Mutating a nanobody against an HPt domain-containing protein

The target is an HPt domain-containing protein, or possibly one domain of it: MKDMVDELPGLAKVRTRFLEMLVDRQALIAEHALSAWEGETLQDINGNLEAAKAILHQIAGTAGSLGFSDLGVAARSCESEVIAHLEGPDADLAICPGEIIYHMDLFVKQCEETLNTLA

The starting binder is a nanobody (VHH): QVQLVESGGGMVQPGGSLRLSCAASGFNFSGSAMSWVRRAPGKGPEWVSTIGPNGNKIDYADSVKGRFTISRDNAKNTLYLQMNSLKPEDTALYYCAKLDRDYSSPRFYWGQGTQVTVSS

This is the structural model for those sequences.
Amino acid sequence: MKDMVDELPGLAKVRTRFLEMLVDRQALIAEHALSAWEGETLQDINGNLEAAKAILHQIAGTAGSLGFSDLGVAARSCESEVIAHLEGPDADLAICPGEIIYHMDLFVKQCEETLNTLA
Amino acid sequence: QVQLVESGGGMVQPGGSLRLSCAASGFNFSGSAMSWVRRAPGKGPEWVSTIGPNGNKIDYADSVKGRFTISRDNAKNTLYLQMNSLKPEDTALYYCAKLDRDYSSPRFYWGQGTQVTVSS
């Protein structure tokens, strides 16, 4: 089905649901990011990065069709950075890249800005 | 409530050094991870470095590794960035940032920045 954002009768309800879920999703991403940074084992670091990636994937998959294209692009960019690390040469080391954590923090701030401006 | 005040910027020639400071108040500084971030003219923010709460984990952008050193003094609630071997591409407004799990409060976590200009 093509983009029908302005033509769907229930779209406002789906948008509202997305924003309600975004409140919890952005908080979970922030928590996972800082837990990965503070992690001391490969499992703690990569487990938290995987959890954040899964949430970013969900946001990236839905935001654009609901009129939040910039947010969807940002989520996909963050997700891609996490994938590149987890599939890259450092994935088997207990290393959490500071740049990925900072970019997740920026994404969380973009979520907060979106929530605050759509009153 | 949360306040971050950057200082120590200035004009230097290529190859010079500067030490930036960030004075923090209004939050548990010793329990927070902190970053340095920069904005070059006409560009968006670029991550420079992150340091963990006790200084036990540190990471740098590839472009500054070996030249910049992040540190913190938790007794003085102060974050530092020692910048050596400065290049024209390091010219930017430098900010410190507190990493946070929750941004539901609108006030934050950005200082005014301190300008670093590297030019011959």
């Amino acid at each position: 089905m093509k983009d029908m954002v302005d033509e769907l009768p229930g779209l406002a309800k789906v948008r509202t649901r997305f924003l309600e879920m975004l409140v919890d999703r952005q908080a979970l991403i922030a928590e996972h990011a800082l837990s990965a940074w503070e992690g001391e084992t490969l499992q703690d670091i990569n487990g938290n990065l995987e959890a954040a990636k899964a949430i970013l994937h969900q946001i990236a998959g839905t935001a654009g069709s609901l009129g939040f294209s910039d947010l969807g692009v940002a989520a996909r960019s963050c997700e891609s950075e996490v994938i590149a690390h987890l599939e890259g040469p450092d994935a088997d080391l207990a290393i959490c890249p500071g740049e990925i954590i900072y970019h997740m923090d920026l994404f969380v701030k973009q979520c907060e800005e979106t929530l605050n401006t759509l009153a | 409530q949360v306040q971050l005040v950057e200082s120590g910027g200035g004009m230097v020639q290529p190859g010079g050094s500067l030490r930036l400071s960030c004075a923090a108040s209004g939050f548990n500084f010793s329990g927070s991870a902190m970053s340095w971030v920069r904005r070059a003219p006409g560009k968006g923010p670029e991550w420079v470095s992150t340091i963990g709460p006790n200084g036990n984990k540190i990471d740098y952008a590839d472009s500054v590794k070996g030249r910049f050193t992040i540190s913190r003094d938790n007794a003085k609630n102060t974050l530092y960035l020692q910048m050596n071997s400065l290049k024209p591409e390091d010219t930017a407004l430098y900010y410190c940032a507190k990493l946070d799990r929750d941004y539901s409060s609108p006030r934050f976590y950005w200082g005014q920045g301190t300008q670093v200009t590297v030019s011959s």

Every structure and outcome here comes from computational prediction, and none has been measured. Residues are numbered sequentially along each chain, without an antibody numbering scheme.

In the starting model, the binder's framework residues Val37, Trp47 and Trp110 cover target Gly98, Glu99, Tyr102 and Leu106. Its CDR2 loop sits by target Trp37 and Gly98, while CDR3 spans the helices carrying target Leu34 and Asp105. This design is the first lead, and each step makes one mutation in the current lead.

Step 1. Where does changing proline 106 to asparagine leave the binder relative to the current lead?

Result: On par, by prediction, so proline stays. Either residue at this CDR3 position only grazes target Glu112. The hydrogen bond from binder Tyr103 to target Asp105 disappears, apparently at little cost.

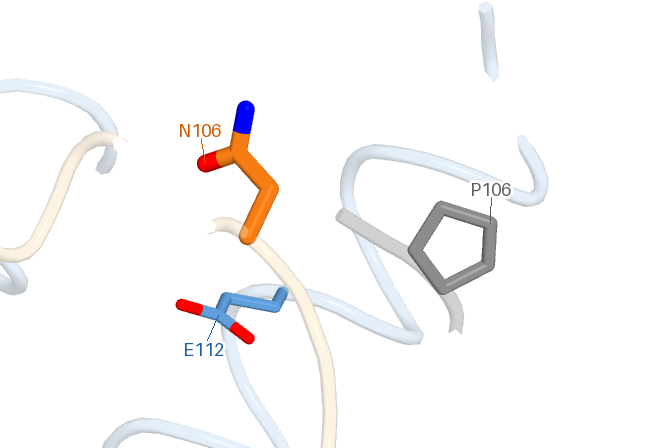
Proline 106 to asparagine near target Glu112, overlaid on the new pose, with the old side chain gray, the new one orange and target residues blue. In every panel, a dashed line is a polar contact in that particular model; the text follows the consensus of the predictions, so the two can differ.

Step 2. Which binds more strongly, the lysine 57 to serine variant or the current lead?

Result: The lead, by a wide predicted margin. In CDR2, Lys57 lies against target Trp37 and hydrogen bonds to the backbone of target Trp37 and Gly39. Serine is probably too short to do the same, though the variant has no reliable pose to confirm this.

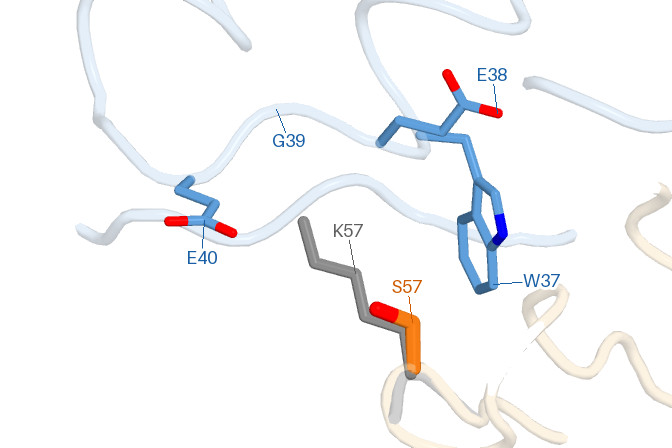
Lysine 57 to serine, overlaid on the earlier pose beside target Trp37 through Glu40.

Step 3. Does mutating isoleucine 58 to leucine strengthen the binder's hold?

Result: No, predicted binding weakens. Ile58 of CDR2 hardly meets target Trp37, so direct contacts do not explain the loss. Moving the side chain's branch point might disturb its binder neighbors, Lys57 and Asp59.

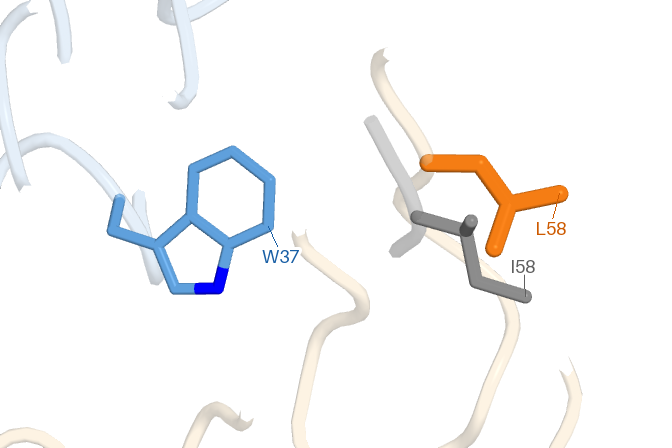
Isoleucine 58 to leucine near target Trp37.

Step 4. How does serine 104 to glycine rate as a change to binding?

Result: Most likely harmful, according to the prediction. Ser104 in CDR3 only brushes target Glu112, leaving little contact to lose. Glycine's extra backbone freedom may loosen the loop.

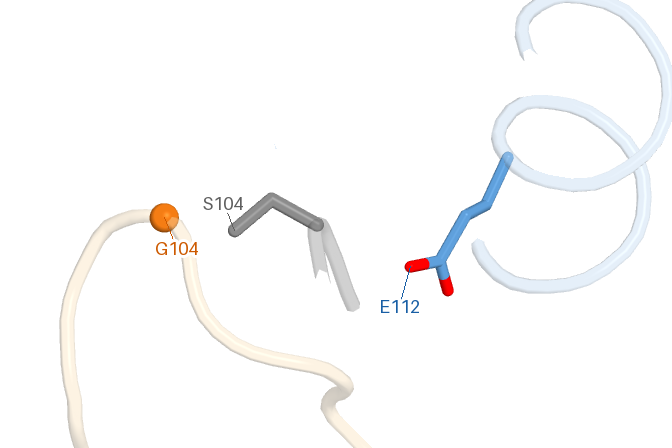
Serine 104 to glycine, overlaid on the earlier pose near target Glu112.

Step 5. Can the serine 104 to aspartate variant out-bind the current lead?

Result: No, it is predicted to fall short. Aspartate could be repelled by target Glu112. Since uncharged glycine also loses ground, however, serine may simply suit the loop's shape better.

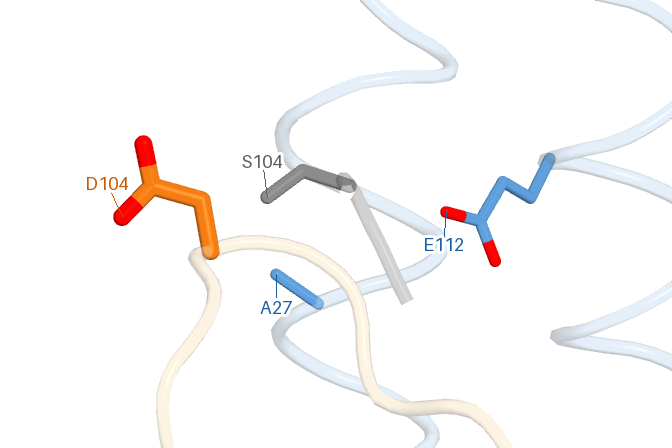
Serine 104 to aspartate, overlaid on the earlier pose with target Ala27 and Glu112.

Step 6. Where does the tyrosine 103 to asparagine variant land against the current lead?

Result: Below it in predicted binding. Tyr103 in CDR3 rests on target Asp105, Val108, Lys109 and Glu112, and hydrogen bonds to that aspartate. Asparagine is polar too, but probably too small to cover this stretch of helix.

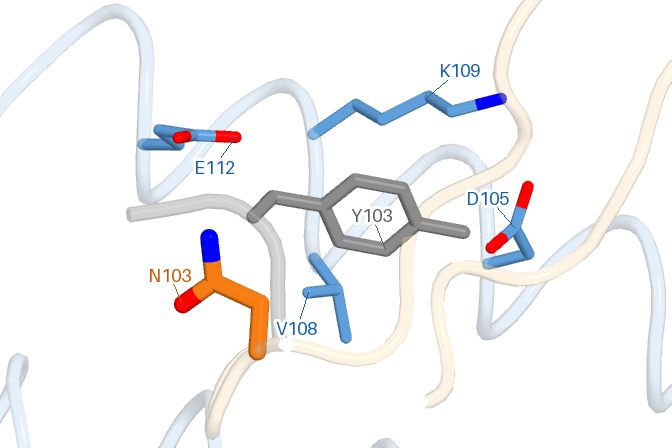
Tyrosine 103 to asparagine, overlaid on the earlier pose with target Asp105, Val108, Lys109 and Glu112.

Step 7. Between the lysine 57 to leucine variant and the current lead, which holds the target better?

Result: The lead is predicted to be far stronger. Leucine offers a nonpolar surface for target Trp37, but its side chain cannot donate hydrogen bonds. This suggests that lysine's bonds to the target backbone matter.

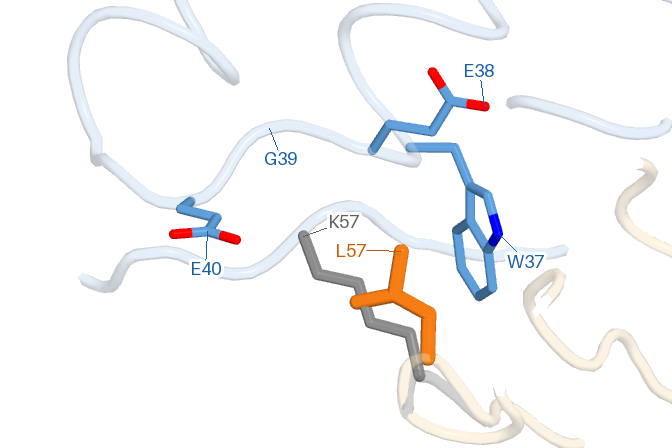
Lysine 57 to leucine, overlaid on the earlier pose beside target Trp37 through Glu40.

Step 8. Does lysine 57 to tyrosine tighten the binder's grip?

Result: No, modelled binding gets weaker, though the loss is smaller than with serine or leucine. Tyrosine's ring and hydroxyl might partly replace lysine's packing and hydrogen bonding around target Trp37, but the variant's placement is uncertain.

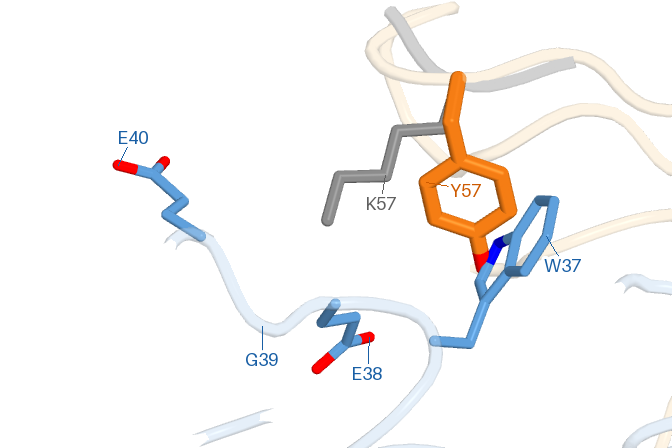
Lysine 57 to tyrosine, overlaid on the earlier pose beside target Trp37 through Glu40.

Step 9. How should tyrosine 103 to arginine be rated?

Result: Most likely neutral for predicted binding, so tyrosine stays. Arginine gives up tyrosine's contacts with target Asp105, Val108, Lys109 and Glu112, and only skims target Ala27. The contacts do not explain the tie, which warns against treating the ring as indispensable.

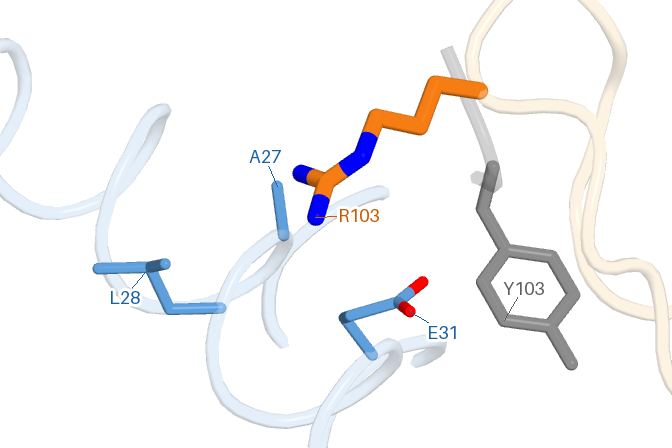
Tyrosine 103 to arginine, overlaid on the new pose with target Ala27, Leu28 and Glu31.

Step 10. Can changing aspartate 59 to tyrosine beat the current lead?

Result: No, predicted binding falls far short. Asp59 of CDR2 sits against target Gly98 and hydrogen bonds to its backbone. Glycine leaves the main chain accessible to a small carboxylate, an arrangement that a bulky ring probably cannot reproduce.

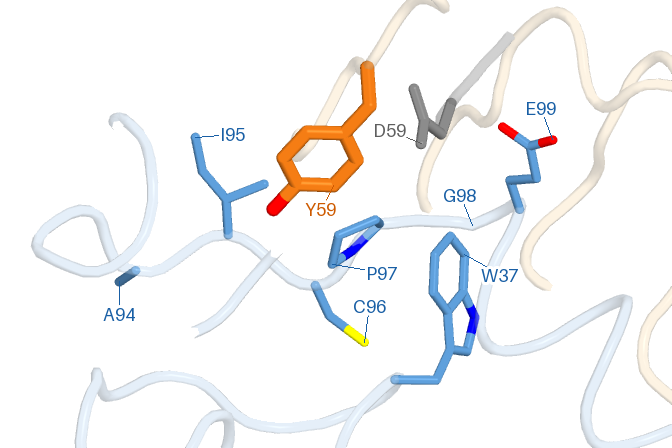
Aspartate 59 to tyrosine near target Trp37 and Ala94 through Glu99.

Step 11. Where does threonine 50 to glycine place the binder relative to the current lead?

Result: Below it, by prediction. Thr50 in CDR2 presses against target Trp37. Removing its side chain probably leaves a gap beside that large ring.

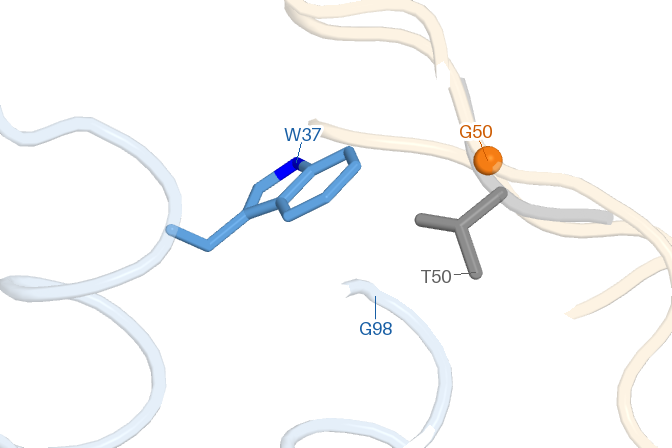
Threonine 50 to glycine near target Trp37 and Gly98.

Step 12. Which is the stronger binder, the aspartate 59 to serine variant or the current lead?

Result: The lead, with a large computed advantage. Serine is small, so crowding cannot be the whole story at this position. Its hydroxyl likely lacks the reach or charge to replace aspartate at the backbone of target Gly98.

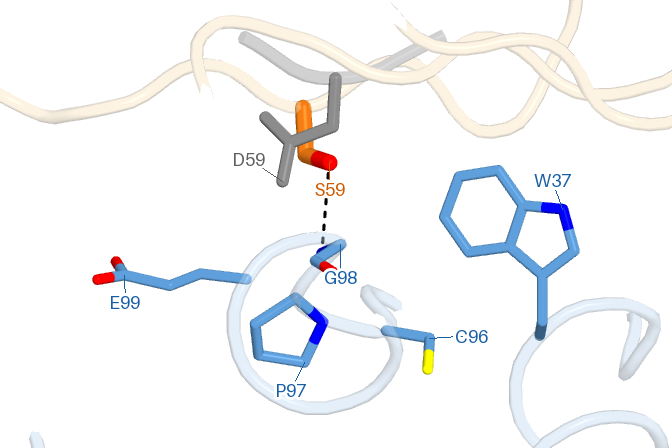
Aspartate 59 to serine near target Trp37 and Cys96 through Glu99.

Step 13. Does arginine 101 to proline strengthen binding?

Result: No, it is predicted to weaken it greatly. Arg101 in CDR3 lies along target Glu31 and Leu34 and forms a salt bridge with target Glu38. Proline removes that reach and charge while also constraining the backbone, and any of these could contribute.

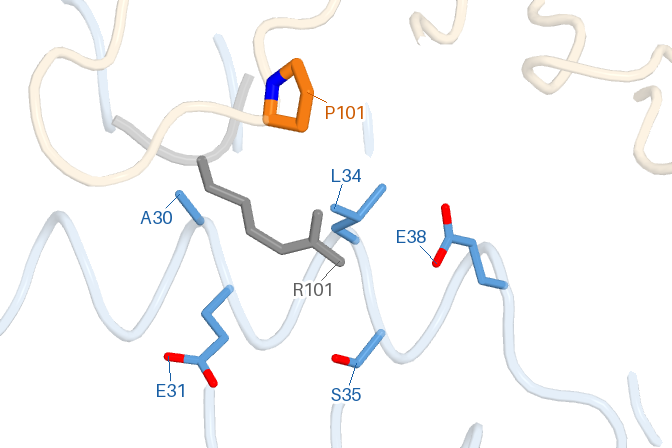
Arginine 101 to proline near target Glu31, Leu34 and Glu38.

Step 14. What is the verdict on glycine 52 to tyrosine?

Result: Most likely very harmful to predicted binding. Gly52 in CDR2 makes only glancing contact with target Trp37. There may be no room for a ring here, or the loop may need glycine's flexibility.

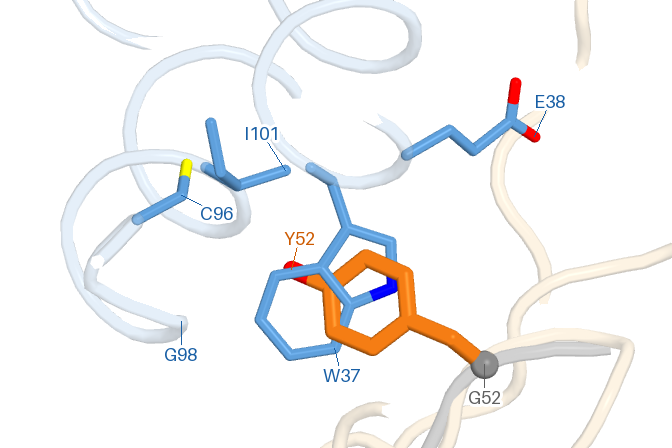
Glycine 52 to tyrosine, overlaid on the earlier pose with target Trp37, Glu38, Cys96, Gly98 and Ile101.

Step 15. Can the tyrosine 103 to histidine variant outdo the current lead?

Result: No, its expected binding is weaker. The smaller ring may cover target Val108 and Lys109 less well. Yet arginine ties without those contacts, so lost packing is at best a partial explanation.

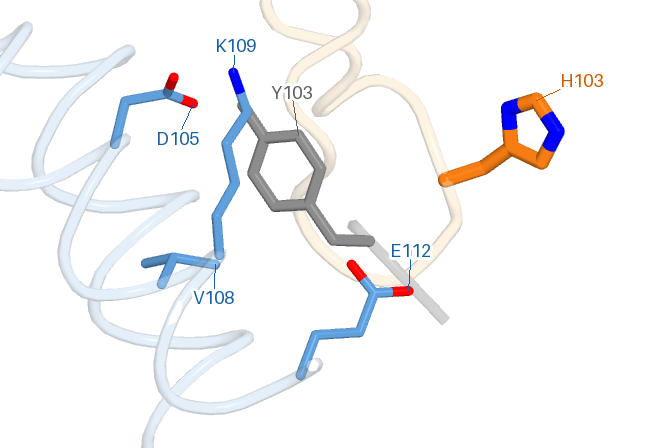
Tyrosine 103 to histidine, overlaid on the earlier pose with target Asp105, Val108, Lys109 and Glu112.

Step 16. Where does the aspartate 59 to alanine variant stand against the current lead?

Result: Far below it in the prediction. Alanine's methyl group cannot hydrogen bond to target Gly98. With aromatic, small polar and small nonpolar replacements all faring badly, the carboxylate itself seems important.

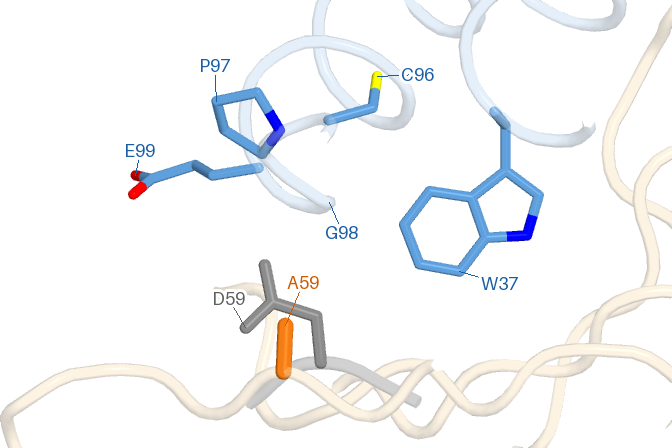
Aspartate 59 to alanine near target Trp37 and Cys96 through Glu99.

Step 17. Which binds more tightly, the aspartate 102 to alanine variant or the current lead?

Result: The lead, as modelled. Asp102 in CDR3 has no consistent contact with the target, so the interface offers no direct explanation. It may help shape the loop.

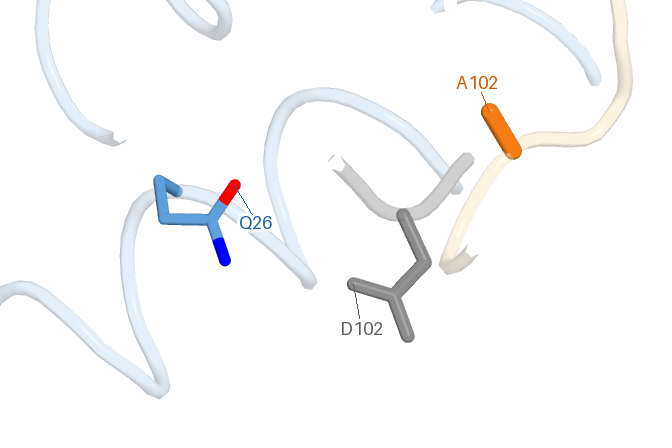
Aspartate 102 to alanine near target Gln26.

Step 18. Does aspartate 100 to leucine strengthen the hold on the target?

Result: Yes, predicted binding improves greatly, and this variant becomes the current lead. Asp100 in CDR3 only grazes target Ala30, Leu34 and Asp105. Leucine nestles against all three plus target Ala33 and Ile101, and its backbone hydrogen bonds to target Asp105.

The likely reason is that leucine fills a mostly hydrophobic patch while removing a negative charge from beside the target's aspartate. The gain comes even though binder Tyr103 loses its hydrogen bond to target Asp105 and its packing against target Glu112.

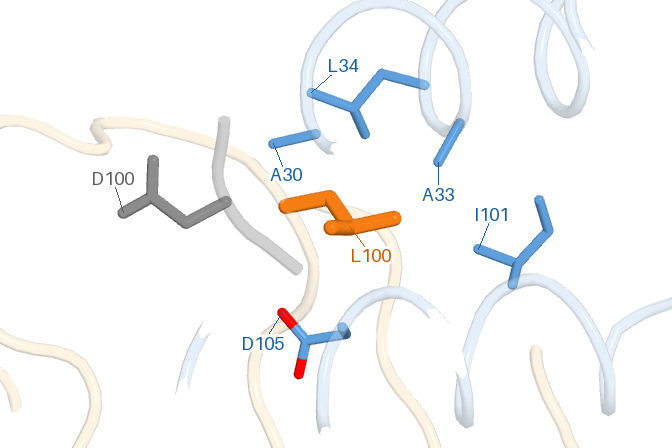
Aspartate 100 to leucine among target Ala30, Ala33, Leu34, Ile101 and Asp105.

Step 19. With binder Leu100 carried forward, how does arginine 107 to aspartate rate?

Result: Most likely beneficial, with a large predicted gain that makes it the current lead. Arg107 in CDR3 scarcely reaches target Glu112, and aspartate makes no lasting target contact, so its own contacts do not explain the gain.

Elsewhere, binder Tyr103 recovers its hydrogen bond to target Asp105 and gains packing against target Lys109 and Glu112. The charge reversal may let CDR3 settle better against that helix. Its effect is known only in the presence of Leu100.

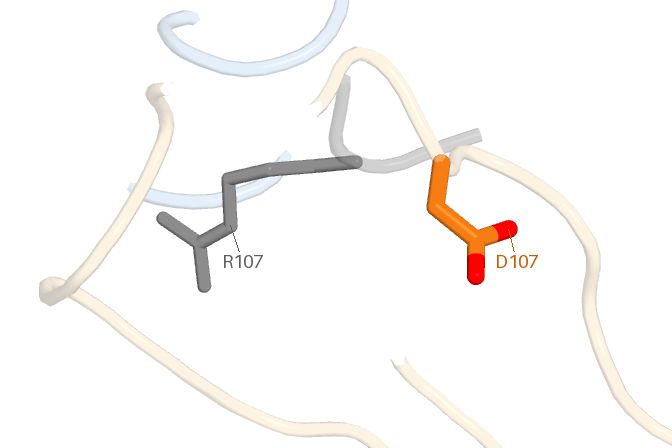
Arginine 107 to aspartate, overlaid on the new pose, with no target residue close enough to draw.

The best design overall combines aspartate 100 to leucine with arginine 107 to aspartate. It has a confidently modelled interface and is predicted to bind far better than the start.

Its sequence is: QVQLVESGGGMVQPGGSLRLSCAASGFNFSGSAMSWVRRAPGKGPEWVSTIGPNGNKIDYADSVKGRFTISRDNAKNTLYLQMNSLKPEDTALYYCAKLLRDYSSPDFYWGQGTQVTVSS

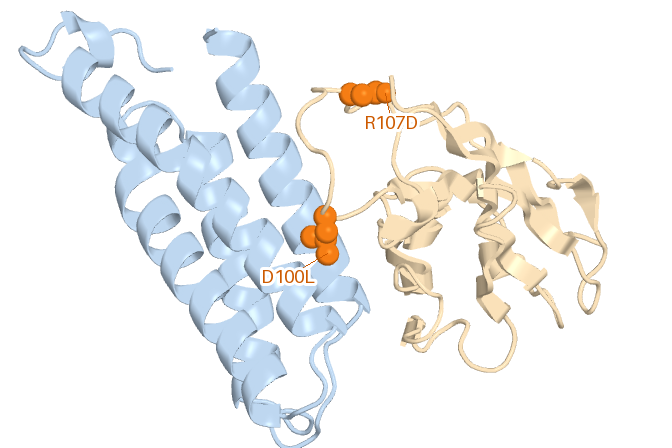
The whole final complex, with the target pale blue, the binder pale orange and binder Leu100 and Asp107 as orange spheres.

What does this target want from a binder? Around target Trp37 and Gly98, the predictions favor keeping CDR2 intact: a long hydrogen bond donor at Lys57, a carboxylate at Asp59, compact packing from Thr50 and no added bulk at Gly52. Binder Val37 and Trp47 cover target Tyr102, though neither is tested by mutation.

In CDR3, they favor hydrophobic leucine at 100, facing target Ala33, Leu34 and Ile101, together with aspartate at 107. Arginine is preferred to proline at 101, although the final model shows it against target Leu34 without the original salt bridge. At binder position 103, tyrosine covers the target helix from Asp105 to Glu112; arginine ties with it in the starting design, while the smaller asparagine and histidine do worse.

The predictions argue against removing the side chains that bond to the target's backbone, or leaving an acid beside its hydrophobic patch. They also favor retaining binder Ile58, Asp102 and Ser104, where mutations cost predicted binding despite little direct contact.